The target was a DUF7674 family protein from Burkholderiales genera incertae sedis, possibly a single domain of it.

Target sequence: MTQAVQDIQFRATRAGAASVRGAALPLPSDFALFSEAPAPVLHQPQEVMALLAQACPSFAPEWLEHQRAHGHTLLYIAASAFAHHLLSLCKAGDASCFEAVAACLERAFRDGSQAVREFATIGVLEGVQNVWSSDGADADHFRRHLGSEGQRWWQSLTDFWSGKVPYVGYAA

Starting minibinder sequence: MSIRQQFIEELMKKLGEVADEEEKEKLKKALQQMPSAELAEILAELARDPSEANKKEILKSVIKFVE

Backbone model:
């Protein structure tokens, strides 16, 4: 509850650097700087919601309504609504968007700002865990589609809530 | 009283001002199921815009999935 929120706020994260390993030393040159496209960086949590709505088009009307009602605020409510939407798809036997959704989250973990990675974890992944468990649904039906970073953060949340680690993102 | 319980009580007070009795029951149920981060976000938004219109929009979103 309150301790969990403060514990999350104190976490140290290494996720932003996870994919920086290069295969070879590039030649340092002005040409290399000019020819290299900027790495896509997701700066704000609402960008995550926009990508999720693209990956899961049946959610897009709900995301548009959220923006009409709340603009760029209450994104944790938007993430909760998304978790409910995924649950409804799962109950209907329609997991067709789950892999694309997981890929968007993987991109958020690898390429997102700290705010984006935090939102992807405690907003989206935790939202799915909470919504689906409250319904009695098996969240493994979604979890198994996650990429390596998504699975790591999913497990970190599970470990935190079960008392195995002192905060989300704890590295053993 | 816990910080989480304080958040829930404050939200029941603020959003309850624009809720009928059925909506109040749904609101209580929804807030008791929410993670603390979501509760804190709603409180921050109500501090930014405490208007009755915003409270009604927030109430609608919060109770949307409560049966």
């Amino acid at each position: 509850m309150t301790q969990a929120v403060q514990d999350i706020q104190f976490r140290a994260t290494r996720a932003g650097a996870a994919s920086v390993r290069g295969a070879a030393l590039p030649l340092p040159s002005d040409f290399a700087l000019f020819s290299e496209a900027p790495a896509p960086v997701l700066h704000q949590p609402q960008e995550v919601m926009a990508l999720l709505a693209q990956a899961c088009p049946s959610f897009a009307p709900e995301w548009l309504e959220h923006q009409r009602a709340h603009g760029h605020t209450l994104l944790y409510i938007a993430a909760s609504a998304f978790a409910h939407h995924l649950l409804s798809l799962c109950k209907a036997g329609d997991a067709s968007c789950f892999e694309a959704v997981a890929a968007c989250l993987e991109r958020a973990f690898r390429d997102g700002s700290q705010a984006v990675r935090e939102f992807a974890t405690i907003g989206v992944l935790e939202g799915v865990q909470n919504v689906w468990s409250s319904d009695g649904a098996d969240a493994d039906h979604f979890r198994r589609h996650l990429g390596s970073e998504g699975q790591r953060w999913w497990q970190s949340l599970t470990d935190f809530w079960s008392g195995k680690v002192p905060y989300v993102g704890y590295a053993a | 009283m816990s910080i989480r319980q304080q958040f829930i009580e404050e939200l029941m007070k603020k959003l309850g001002e624009v809720a009928d009795e059925e909506e109040k029951e749904k609101l209580k149920k929804a807030l008791q199921q929410m993670p603390s981060a979501e509760l804190a976000e709603i409180l921050a938004e109500l501090a930014r815009d405490p208007s009755e219109a915003n409270k009604k929009e927030i109430l609608k979103s919060v109770i949307k999935f409560v049966e």

All structures and binding changes described here were predicted by computation, and none was measured.

The first mutant was K60→P, in the binder's fourth helix, where the lysine had no steady contact with the target. The replacement left the binder's predicted hold on the target much looser than that of the starting design. P60 made no steady contact either, but the binder shifted. Proline lacks the backbone NH that a helix needs, so it probably distorted a helix whose other residues did reach the target.

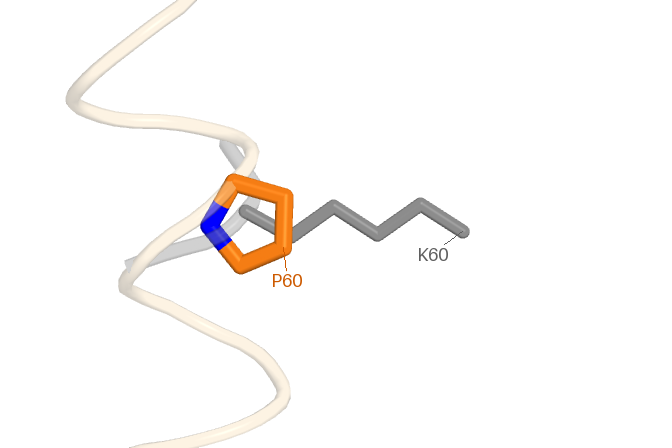
K60→P with the old side chain in gray and the new one in orange; target residues, blue in these close-ups, are too distant to appear here. Each close-up shows one of several predicted models, with close polar atoms joined by dashes; the text follows the consensus of the predictions, so the two can differ.

S36→G + I42→T + E45→V altered the binder's third helix. S36 had no steady partner, I42 rested on the target's I77, and E45 lay against its T73 and L74. This mutant's predicted affinity decreased. In a shifted pose, T42 only grazed L74 and I77, V45 kept L74 alone, and G36 remained out of contact. Reduced hydrophobic cover of I77 may have contributed, as may the poor helix-forming tendency of the new residues.

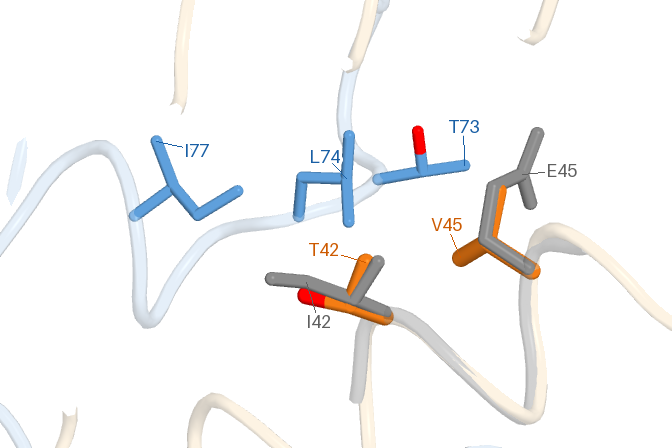
E45→V and I42→T beside the target's T73, L74 and I77.

In E41→Y + E57→D, two binder glutamates changed. E41 had nestled against the target's L74, L75 and Y76 and hydrogen-bonded to their backbone, while E57 formed a salt bridge with the target's R68, close to the like-charged E65. The pair was predicted to render the binder far less potent at binding, and no reliable pose emerged. A carboxylate can accept hydrogen bonds from several backbone NH groups at once, which a bulky tyrosine could hardly reproduce, although D57 may have shared the blame.

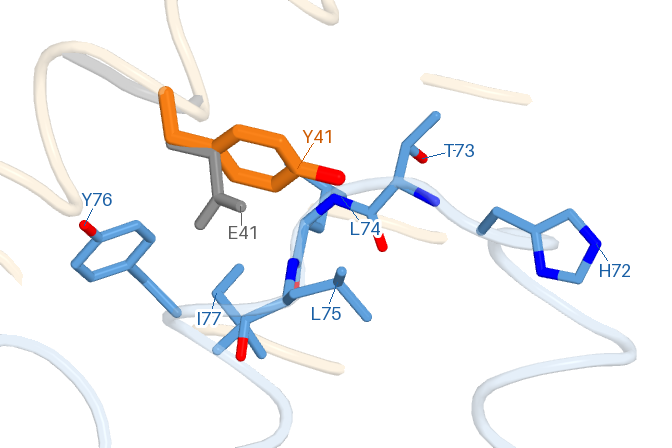
E41→Y by the target's stretch from H72 to I77.

E45→P replaced the third-helix glutamate that lay against the target's T73 and L74. Under this replacement, predicted binding was much worse, and the binder could not be placed with confidence. Proline likely bent or weakened the helix that also presented the binder's E38, E41 and I42.

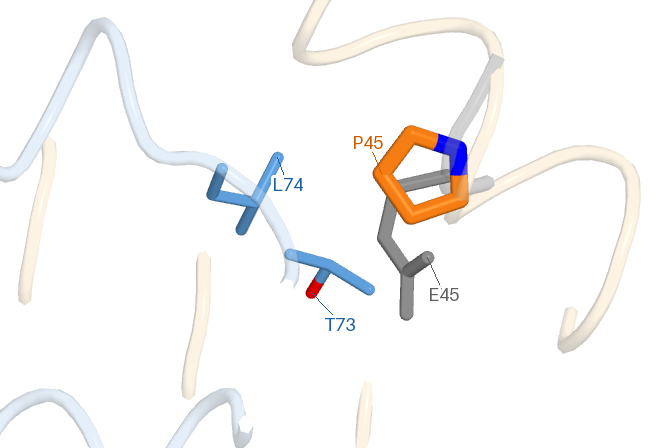
E45→P next to the target's T73 and L74.

A37→G + E57→D removed the binder's methyl group that sat on the target's Y76 and shortened the side chain paired with the target's R68. The model indicated severely impaired binding. G37 only brushed the target's Y76 and I122, and D57 lost the salt bridge, scarcely reaching the target's H70. The binder moved, gaining contacts with the target's S80, E126 and S134, while its I58 and S61 stopped packing on L74 and H70. The new contacts apparently could not repay those losses.

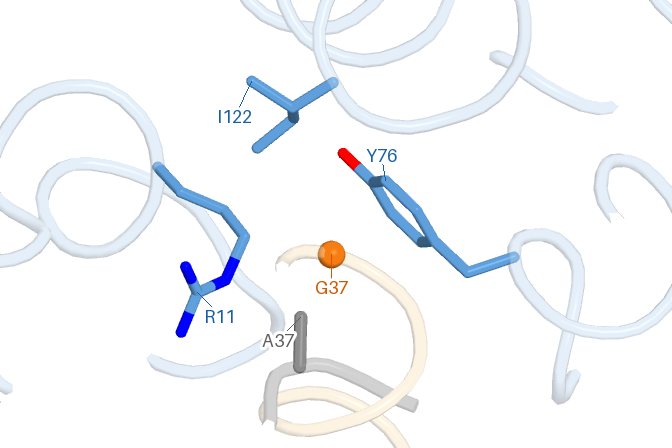
A37→G with the target's R11, Y76 and I122.

F7→R + F65→L + E67→Q involved one interface residue, F65, which lay in the binder's C-terminal loop against the target's A81 and H84. F7, in the first helix, and the terminal E67 had no steady target contacts. The modelled hold became tighter, and this mutant became the best design so far. In an adjusted pose, L65 touched the target's S80 as well as A81 and H84, and its backbone hydrogen-bonded to H84. The binder's E38 also gained a hydrogen bond to S80. Leucine may have fitted this helical surface better, though R7 and Q67, still out of contact, could have helped indirectly.

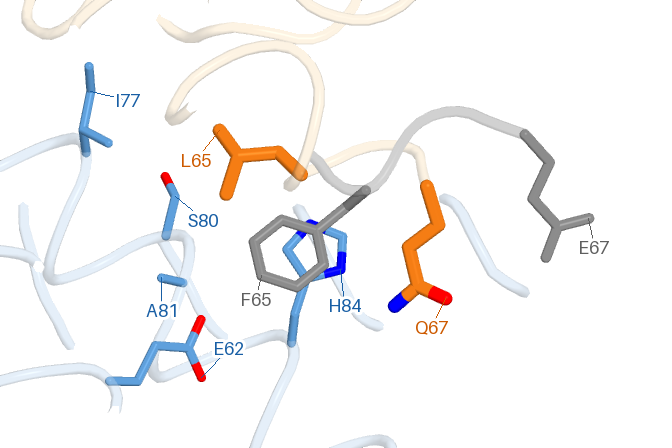
F65→L and E67→Q near the target's E62, S80, A81 and H84.

E45→T + K64→L changed a binder glutamate that now touched only the target's L74 and a fourth-helix lysine that just reached the target's E62. Predicted affinity fell sharply from that of the best design so far, with no dependable pose. Threonine is a poor helix former, and leucine gave up a positive charge near an acidic residue. Either could have mattered.

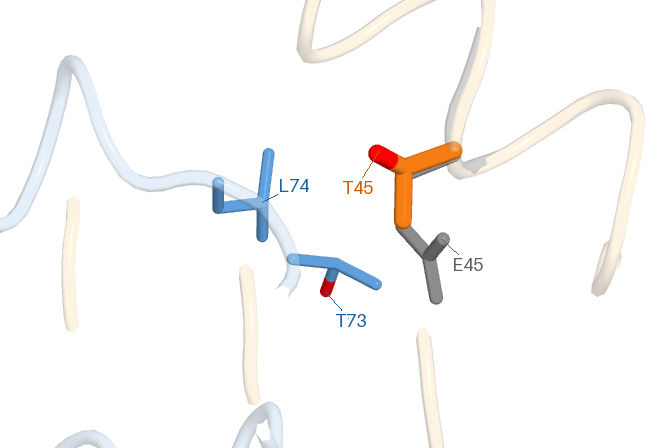
E45→T beside the target's T73 and L74.

S36→E + L65→H combined a binder position lacking steady contacts with the leucine that met the target's S80, A81 and H84. The model suggested a more potent binder, and both replacements were carried forward. H65 kept A81 and H84, but the S80 contact and the hydrogen bond to H84 disappeared, as did the bond from the binder's E38 to S80. E36 had no steady partner. The contacts did not explain the gain; glutamate may have steadied the start of the third helix.

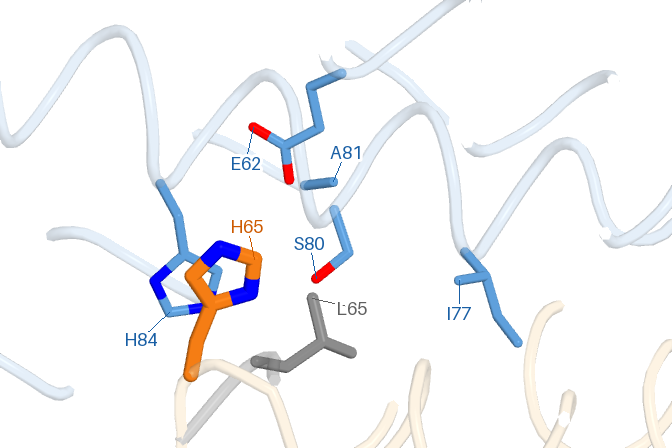
L65→H facing the target's S80, A81 and H84.

E45→N + E57→S neutralized the binder's acids that met the target's L74 and R68, respectively. Computed binding was essentially unaffected, and the mutant was not kept. N45 still lay on L74, while S57 only skimmed the target's A69 and H70. As the pose shifted, the binder's K64 formed a salt bridge with the target's E65 and its H65 hydrogen-bonded to the target's E62, while its E41 lost a bond to the backbone of the target's I77. The R68 salt bridge thus seemed dispensable here, perhaps because new polar contacts compensated.

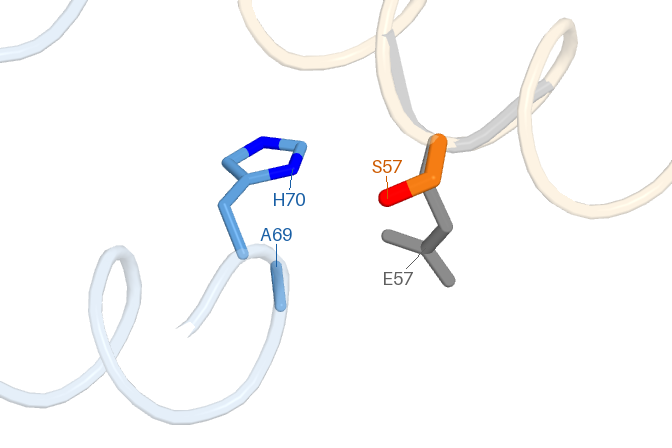
E57→S near the target's A69 and H70.

N54→E added a negative charge at a fourth-helix position with no steady target contact. The prediction was for roughly unaltered binding, so the best design so far stood. E54 also stayed clear of the target, which probably explained the tolerance. Added contacts from the binder's E45 and E57 to the target's T73 and A69 brought no evident benefit.

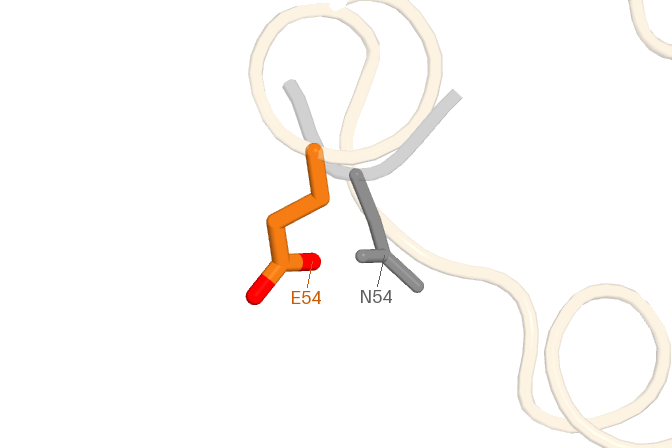
N54→E, with no target residue near enough to be drawn.

E38→K + I58→L + H65→Q changed three binder contacts: E38 with the target's Y76 and I77, I58 with its L74, and H65 with its A81 and H84. The predicted hold was far looser, and no credible pose was found. A charge reversal, a reshaped hydrophobic side chain and the loss of a ring came together, so this mutant alone could not separate their effects.

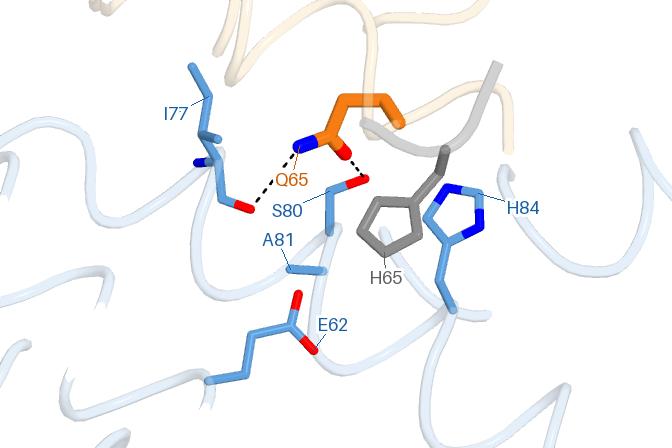
H65→Q by the target's S80, A81 and H84.

A37→V + E41→I put branched hydrophobic residues into the third helix. The binder's A37 had sat on the target's Y76, and its E41 had touched L74 and Y76 while hydrogen-bonding to the backbone of L75, Y76 and I77. Expected affinity decreased greatly. The binder adopted a different pose, with V37 on the target's N130 and S134 and I41 on its I77 and S80. An isoleucine side chain cannot form hydrogen bonds, so the binder had plausibly lost the anchor that set its position.

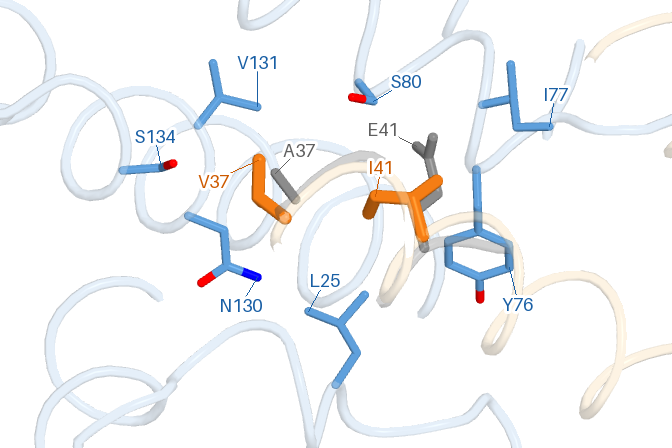
E41→I and A37→V with the target's Y76, I77, S80, N130 and S134.

I58→L, on its own, moved the branch point of the fourth-helix side chain that rested on the target's L74. This was predicted to make the binder far less potent. L58 still touched L74, but the pose shifted, and the contacts offered little further explanation. Isoleucine's shape may have mattered for the fit to L74 or for packing between the binder's helices. This replacement could also have accounted for the loss in the earlier triple mutant containing it.

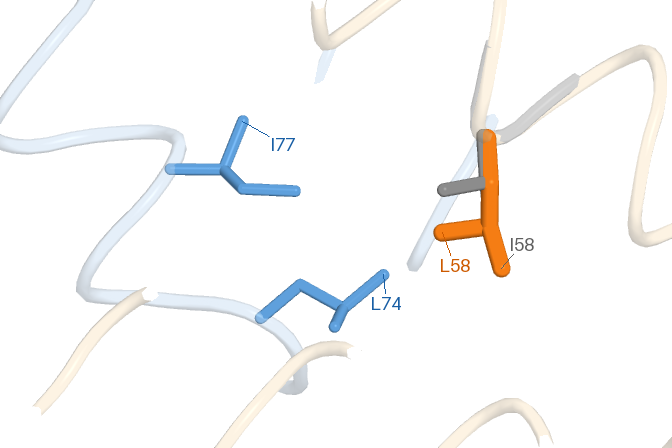
I58→L beside the target's L74 and I77.

E41→M + I42→N replaced the binder's glutamate bonded to the target's L75–I77 backbone and the neighboring isoleucine, which covered the target's L74 and I77. Under this pair, modelled binding was much worse, and the binder's placement was uncertain. The polarity was probably backwards for the site: a greasy methionine where the backbone needed hydrogen-bond partners, and a polar asparagine where the side chains were hydrophobic.

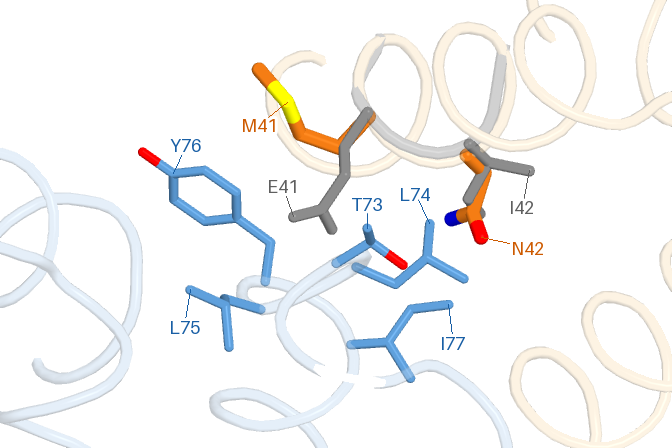
E41→M and I42→N along the target's T73 to I77.

E38→D + I42→V trimmed one carbon each from the binder's contacts with the target's Y76 and I77 and with its L74 and I77, respectively. The model pointed to strongly impaired binding. D38 only grazed the target's Y76, I77 and S80, and V42 kept I77 alone. The binder shifted and its I58 left L74, despite small gains elsewhere, including its M34 on I77. Since charge and polarity were preserved, side-chain reach seemed important at one or both positions.

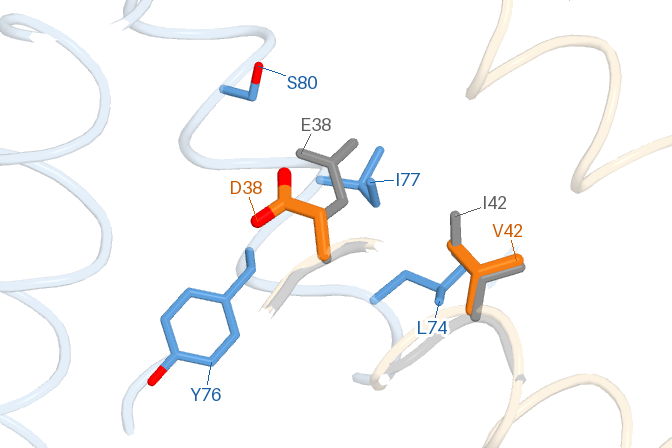
E38→D and I42→V against the target's L74, Y76, I77 and S80.

E45→K reversed the charge of the binder residue lying on the target's L74. The computed hold became much looser. K45 kept L74 and even hydrogen-bonded to the target's T73, but the binder slid. Its M34, P35 and E38 picked up contacts, while its A37 left the target's Y76 and its E41 lost the bonds to the backbone of L75 and Y76. The new hydrogen bond appeared to come at the expense of more valuable ones.

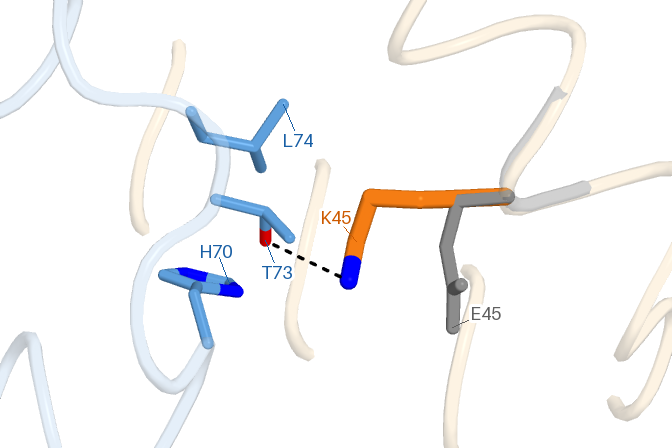
E45→K near the target's H70, T73 and L74.

E38→L + E57→D + S61→V altered the binder's contact with the target's Y76 and I77, its salt bridge to R68 and its hydrogen bond to H70, respectively. Predicted affinity dropped steeply, and no trustworthy pose was obtained. Valine could not replace the serine's hydroxyl, and aspartate may have fallen short of R68. Every mutant containing E57→D fared badly, but it was never tried alone.

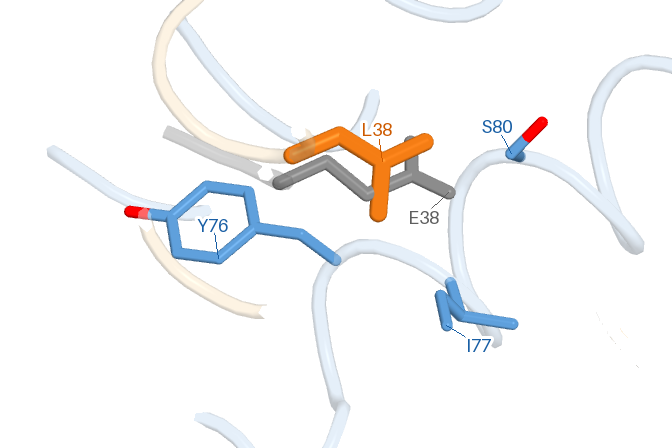
E38→L by the target's Y76, I77 and S80.

P35→T changed the loop just before the binder's third helix, where the proline made only glancing contact with the target's E126 and N130. The replacement was predicted to make the binder more potent, and it was kept. T35 settled against both residues, and the binder's M34, E45 and S61 gained packing on the target's I77, T73 and H70, respectively. Threonine probably suited these polar neighbors better, and a less constrained loop may have let the binder seat more closely.

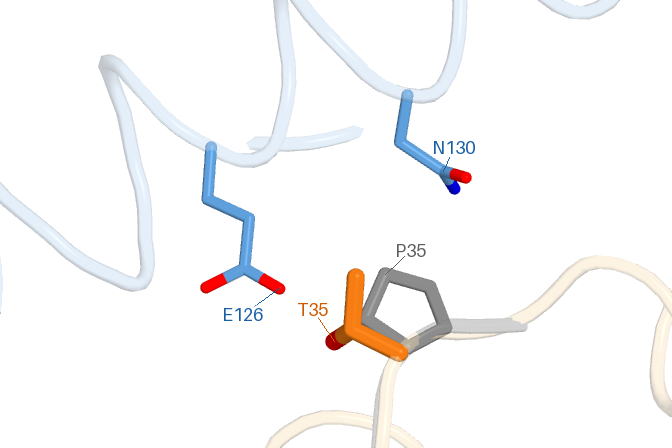
P35→T beside the target's E126 and N130.

That mutant was the best design overall, carrying F7→R + P35→T + S36→E + F65→H + E67→Q relative to the start. Its interface was modelled with confidence, and its predicted binding was far better than the starting design's.

Final sequence: MSIRQQRIEELMKKLGEVADEEEKEKLKKALQQMTEAELAEILAELARDPSEANKKEILKSVIKHVQ

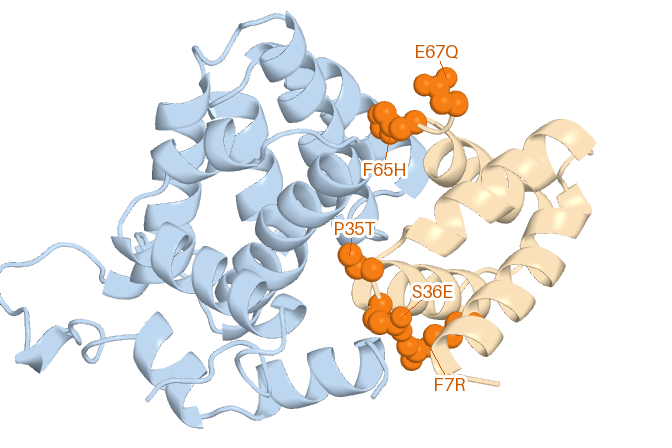
The final complex, with the target in pale blue, the binder in pale orange and the side chains that differ from the start as orange spheres.

The predictions favored a binder built around the target's T73–I77 stretch. At its center, binder position 41 called for a glutamate bonded to the target's backbone, although it was only ever replaced alongside other residues. Around it, the favored set was a small A37 on the target's Y76, a full-length E38 across Y76 and I77, a hydrophobic I42 on I77, and isoleucine rather than leucine at 58 on L74. Binder position 45 accommodated glutamate or, in one combination, asparagine. The binder's S61 and K64 supplied polar partners for the target's H70 and E62, while its E57 salt bridge appeared replaceable.

The gains came from the edges: threonine at binder position 35, against the target's E126 and N130, and, together with replacements outside the interface, leucine and then histidine at 65, against A81 and H84. The predictions argued against proline within the contacting helices, lysine at 45, shortening the central side chains, and trading the backbone hydrogen bonds of the binder's E41 for contacts elsewhere.